# Shaping a minibinder's interface with a bacterial cupin

The target is a cupin from Betaproteobacteria, possibly one domain of a larger protein. Its binding site combines a short helical patch, exposed strands and several loops, presenting a mix of charged groups, aromatic rings and accessible backbone.

Target sequence: MTTQGFVASHAKDARFERGLRSFFEYRDLGIHEATQGRVAAHVIRAAGGAAFLSQPHLHRTAFQLVYVLKGWIEFEYEGQGVVRLEAGSCVYQPPGIRHQELGHSDNVELFEVVLPGDFKTEEVSSVNP

The binder has 63 residues, with an N-terminal loop and two helices.

Starting sequence: QWLTDEELHARLLRTIAEFEREVAEAAAKGGPAGEEDYSEYAYRLRRNRRWLERVEERMRRRQ

Predicted complex (target, then binder):
Amino acid sequence: MTTQGFVASHAKDARFERGLRSFFEYRDLGIHEATQGRVAAHVIRAAGGAAFLSQPHLHRTAFQLVYVLKGWIEFEYEGQGVVRLEAGSCVYQPPGIRHQELGHSDNVELFEVVLPGDFKTEEVSSVNP
Amino acid sequence: QWLTDEELHARLLRTIAEFEREVAEAAAKGGPAGEEDYSEYAYRLRRNRRWLERVEERMRRRQ
Repeated sequence: MTTQGFVASHAKDARFERGLRSFFEYRDLGIHEATQGRVAAHVIRAAGGAAFLSQPHLHRTAFQLVYVLKGWIEFEYEGQGVVRLEAGSCVYQPPGIRHQELGHSDNVELFEVVLPGDFKTEEVSSVNP
Repeated sequence: QWLTDEELHARLLRTIAEFEREVAEAAAKGGPAGEEDYSEYAYRLRRNRRWLERVEERMRRRQ
């Protein structure tokens, strides 16, 4: 049986998951299963707690979009310098672009879409080689 | 091409095995980078395991 899913996810029913020692919580929007892994989408929010410092890295994706719903987040991007994203901002992160999060507000919430839904992240020594 | 439940089941088993290895590697790495990797891959592993359970239940109901 071949299944092509329709899904609707409503904020009133949202459930956020926090990984062990994670500084972010994730609300799965159902897209990963509905698309058989072609796409994943989440609402991501700050979980509170200890100070956060991300390592420089890149993602092995074909597409990654981040849209800021609340608060702010800052990244340094390869070749672009520091970019501050605030509520209403959207960034397209090209495949393999090196970046590092520099910080975020306590109330930050992001909407993220990625292709494929399961991808690898590689630590790099620096944002700019 | 969309997969049948049987094809999806086989792929999920492979994907889960891959993430089990990534979680183990992140745990062995340690430090802030290892903890960050561990949390991310552990979440994806849980997501895929829940999906596998639903596929297996769907296949059982057809029998």

The structures here are computed, and every binding outcome is inferred from them without any measurement.

Each round makes several substitutions in the reference, the best design so far. Target residues are labelled as such, and all others belong to the binder.

## Around the target's helical patch

Round 1, W2V+S39Y+W51R, scores far below the starting design, which remains the reference. In the binder's loop, W2 spreads across target A34, T35, Q36 and R38, whereas the small valine reaches only target T3. On helix 2, R51 keeps most of the tryptophan's neighbours, and Y39 trades a hydrogen bond to the backbone of target L20 for packing. Losing the broad ring at position 2 is a plausible cause, though the three effects cannot be separated.

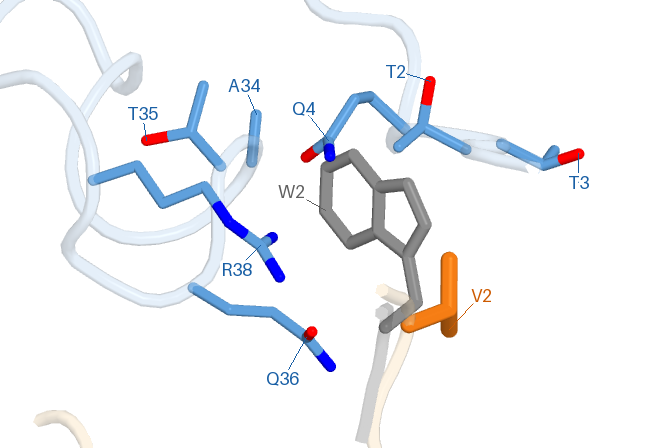
W2V beside target T3, A34, T35, Q36 and R38, with the old side chain gray, the new one orange and target residues blue. Dashes in these pictures mark polar contacts in a single prediction; a bond that most other predictions lack is treated as absent in the text.

Round 2, S39A+R44Q+W51Y, is expected to enhance affinity and becomes the reference. Like tryptophan, Y51 lies against target H32, E33 and Q36, but it adds a hydrogen bond to the backbone of target E33. A39 gives up the serine's hydrogen bond, while Q44 still bonds to the backbone of target F119 without packing there. Tyrosine's pairing of a ring with a hydroxyl may outweigh those losses.

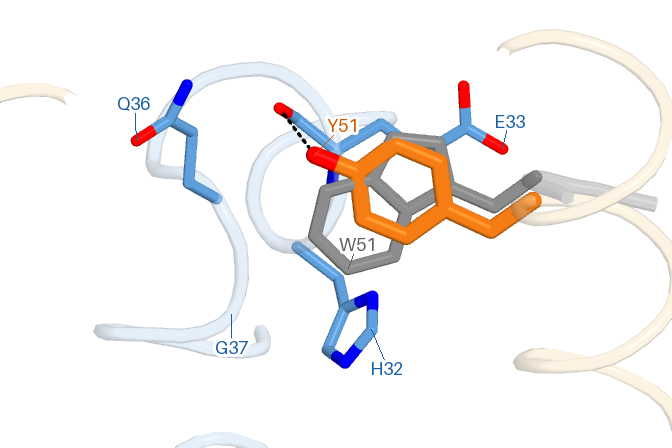
W51Y with target H32, E33, Q36 and G37.

Round 3, E22D+A42G, scores above the reference and is carried forward. On helix 1, the shorter D22 preserves the packing and salt bridge with target K120, and position 42 has no lasting target contact in either form. Elsewhere, F19 gains contact with target K120 and P32 with target L53. The substituted residues' own contacts do not explain the gain, which may reflect a small shift in fit.

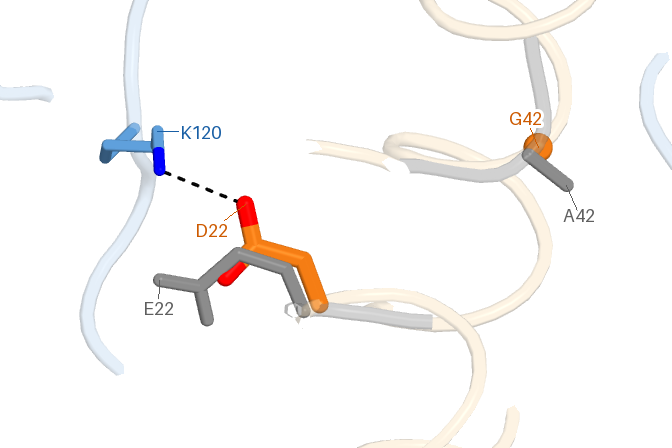
E22D and A42G, shown with target K120.

Round 4, R11V+Y51N, is far inferior by the score and is discarded. Valine cannot reproduce the hydrogen bond from R11 to the backbone of target Q36. N51 leaves the helical patch for target D118, and the binder sits differently on the target. Removing two attachments to the same region may be what lets it move.

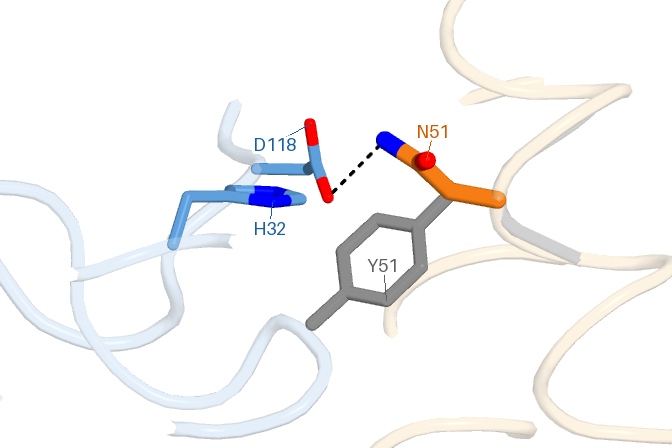
Y51N with target H32 and D118, the old binder superimposed on the new pose.

## The contact face of helix 2

Round 5, D37A+Q44K, scores about level with the reference, which stays. A37 removes a negative charge near target E123, and K29 forms a salt bridge to that glutamate. K44 keeps the bond to the backbone of target F119 and adds packing, while D22 stops packing against target K120. Contacts that look favorable need not add up to a predicted gain.

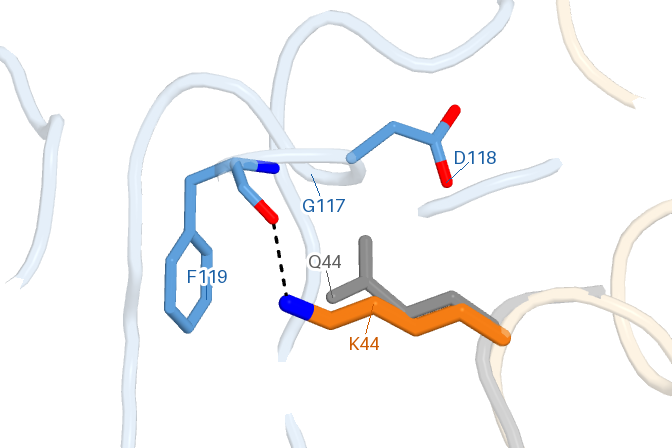
Q44K beside target G117, D118 and F119.

Round 6, E40L+Q44R+R50Y+Y51N, is expected to reduce affinity sharply and is dropped. Leucine cannot make E40's hydrogen bond to target T121, and tyrosine cannot make R50's salt bridge to target E17. N51 bonds to target H32 but covers less of the helical patch than the ring does. R44 restores packing against target F119, apparently too little to compensate.

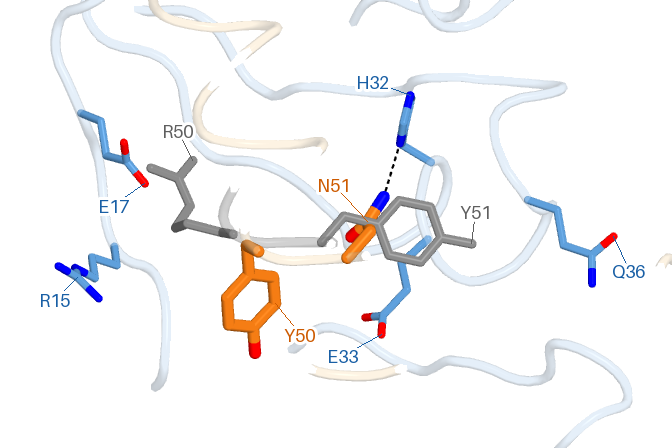
Y51N and R50Y with target R15, E17, H32, E33 and Q36.

In round 7, L3F+Y43F scores below the reference and is not kept. Y43 rests against target E17, Y26 and H42 and hydrogen-bonds to that histidine. Phenylalanine stays in the area but lacks the hydroxyl for the bond. F3 retains its backbone bond to target Q36 and adds packing, while R11 loses its own bond to that residue. Either missing hydrogen bond could contribute.

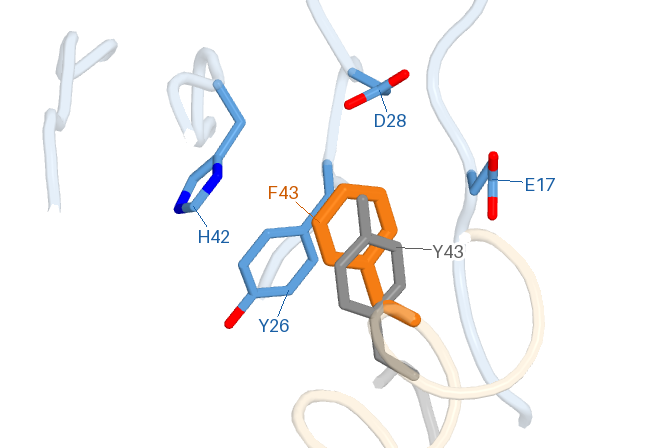
Y43F among target E17, Y26, D28 and H42.

Round 8, E36D+Y43F+Q44R, scores far below the reference and is set aside. E36 lies along target S54 and Q55, bonding to the latter's backbone, but the shorter aspartate only grazes target Q55. F43 loses both its bond and its packing with target H42. Since R44 preserves the bond to target F119, the other two substitutions are the likelier causes.

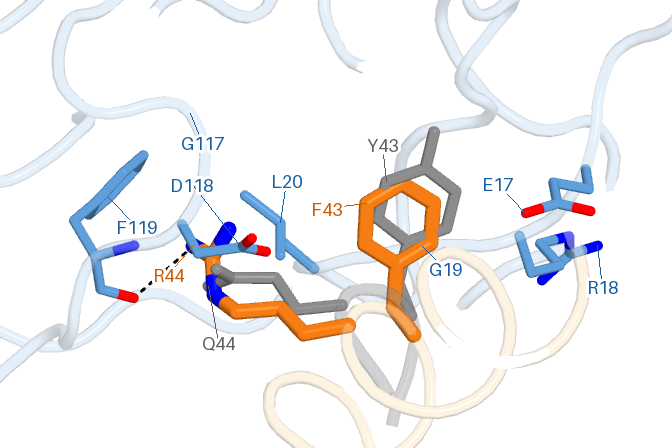
Y43F and Q44R with target E17 to L20 and G117 to F119.

Round 9, F19G+E40D+R54E, is far inferior by the score and is rejected. The binder cannot be placed reliably, so only the old contacts offer clues. Glycine removes the ring that lies against target D118 and K120, and aspartate shortens the side chain that bonds to target T121. R54E reverses the charge that pairs with target E33, which could turn attraction into repulsion.

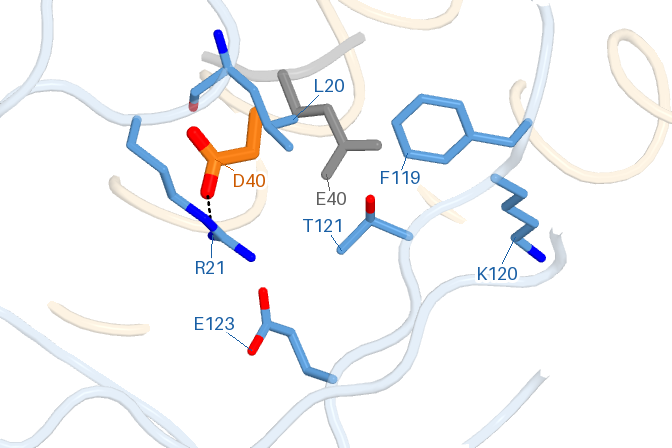
E40D with target L20, R21, F119, K120, T121 and E123.

## The N-terminal loop and the start of helix 2

Round 10, W2Y+A33S, is expected to leave affinity about unchanged, so the reference stands. Y2 touches target Q4 and Q36, a smaller footprint than tryptophan's, and S33 replaces packing against target E123 with a hydrogen bond. Set beside the valine of round 1, this suggests that another aromatic ring can serve at position 2, although the new bond could mask a cost.

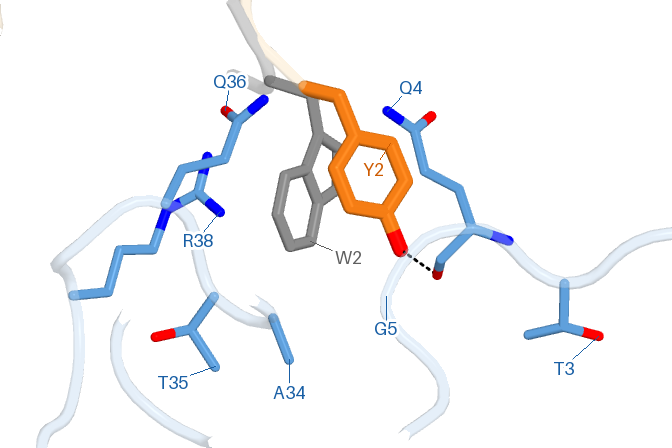
W2Y near target Q4, A34, T35, Q36 and R38.

Round 11, A39G+Y43W+Y51L, is inferior by the score and goes no further. The bulkier W43 lies against target Y26 and D28 without bonding to target H42. L51 contacts only target E33 and loses the bond to its backbone, while position 39 remains marginal to the interface. Hydrophobic bulk alone seems a poor replacement for the two tyrosines, and glycine may also loosen the helix.

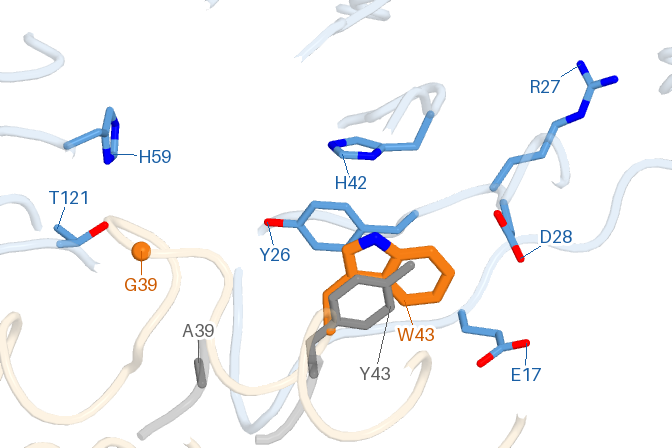
Y43W and A39G with target E17, Y26, D28, H42, H59 and T121.

Round 12, T4N+E36L+Q44K+R49Q, is superior by the score, and all four substitutions enter the reference. L36 gives up a hydrogen bond but extends its packing from target S54 and Q55 to the hydrophobic target F23 and L53. It also removes a negative charge near target E123. K44 adds packing against target F119, and positions 4 and 49 make no persistent target contact before or after. Because Q44K also appears in the neutral round 5, leucine is the most plausible contributor, though it is never tested alone.

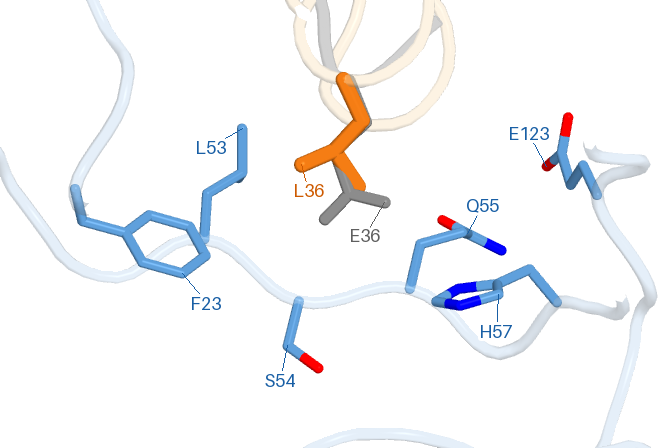
E36L among target F23, L53, S54, Q55, H57 and E123.

Round 13, A33M+E40Q+Y41E, scores below this new reference and is discarded. M33 reaches target Q55 as well as target E123, but L36 loses hold of target L53 and S54. Neither Q40 nor E41 keeps a steady contact, so two hydrogen bonds to target T121 disappear, along with Y41's packing against target K120. These losses probably exceed what methionine adds.

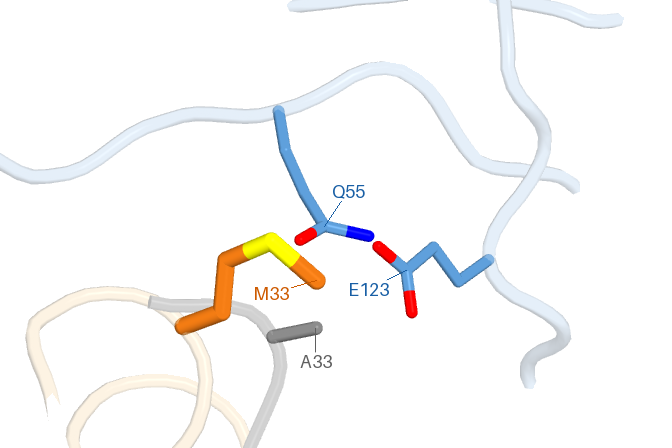
A33M beside target Q55 and E123.

## Polar contacts along the helices

For round 14, K29R+Y43H+N48D+Y51D, a large reduction in affinity is expected, and the reference is retained. R29 loses the salt bridge to target E123, and H43 keeps only its contact with target Y26. D48 forfeits the hydrogen bond to target D118, while D51 bonds to target H32 but places its charge beside target E33. Both new aspartates replace partners of acidic residues, so repulsion probably compounds the lost contacts.

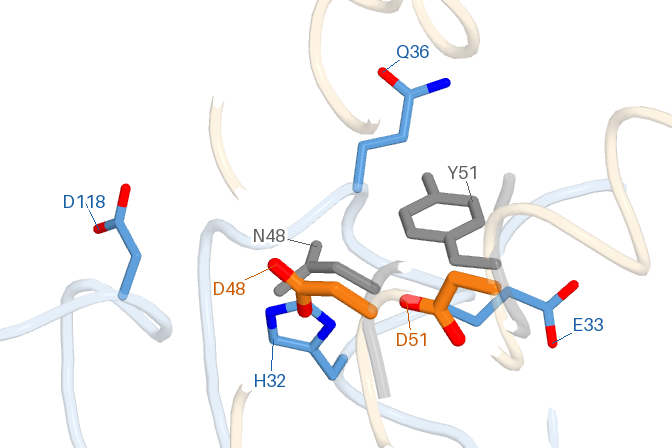
Y51D and N48D with target H32, E33, Q36 and D118.

Round 15, E35Y+K44V, is inferior by the score and is dropped. Y35 keeps contact with target L53 but loses target R21, and neighbouring L36 slips off target L53, S54 and Q55. Valine has no side-chain donor for the backbone of target F119, which arginine, glutamine and lysine all reach from position 44. Both disturbances could matter.

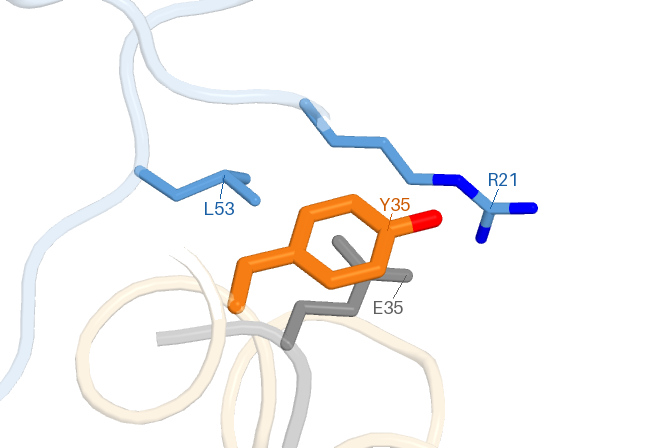
E35Y with target R21 and L53.

Round 16, T15H+R47N, is expected to reduce affinity and is not adopted. Position 15 only brushes target D118 with either side chain. R47, however, lies against target H32, bonds to the backbone of target G117 and forms a salt bridge with target D118. The short, neutral asparagine sustains none of these, making it the likelier source of the decline.

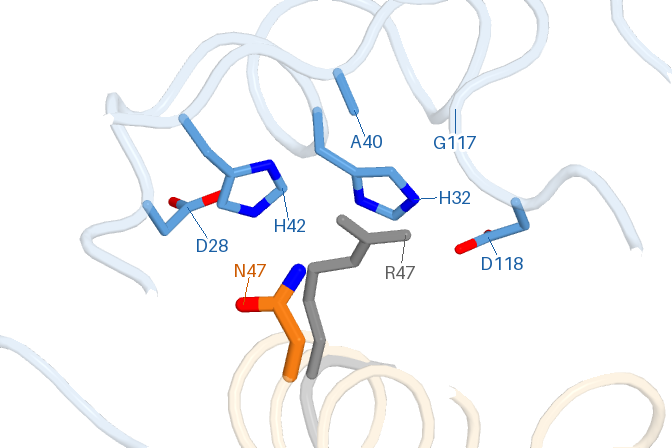
R47N among target D28, H32, H42, G117 and D118.

## The interface as a whole

The best design comes from round 12. It scores far above the start, and its interface is predicted with confidence. Relative to the starting sequence, it carries T4N+E22D+E36L+S39A+A42G+R44K+R49Q+W51Y.

Final sequence: QWLNDEELHARLLRTIAEFERDVAEAAAKGGPAGELDYAEYGYKLRRNQRYLERVEERMRRRQ

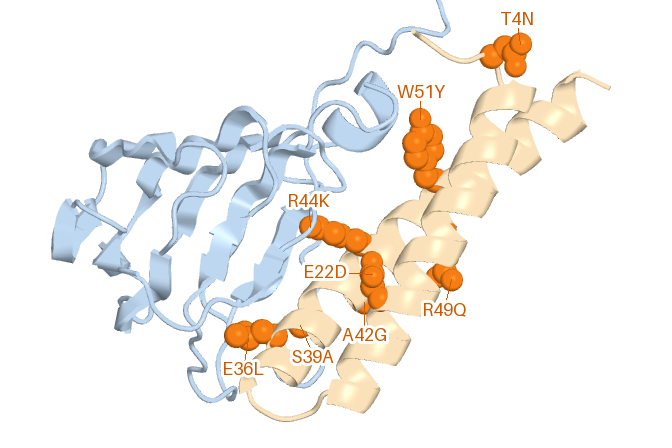
The final complex, with the target pale blue, the binder pale orange and side chains that differ from the start as orange spheres.

Because substitutions come in groups, the preferences at single positions are inferences. The predictions favor an interface carried mainly by helix 2, with tyrosines at 43 and 51 that both pack and hydrogen-bond, to target H42 and the backbone of target E33 respectively. They also favor leucine at 36 against target F23 and L53, a long hydrogen-bond donor at 44, and R47 and N48 facing target D118. E40 and Y41 secure target T121.

Around this core, the favored designs keep aromatic rings at 2 and 19, and R11 reaching the backbone of target Q36. Their charges complement the site: R46 and R50 face target E17, R54 faces target E33, K29 faces target E123, and an acid at 22 faces target K120. The predictions disfavor combinations that trade the contacting rings for small side chains, shorten the donors at 44 and 47, or put acids at 48, 51 or 54, where the target is already negatively charged.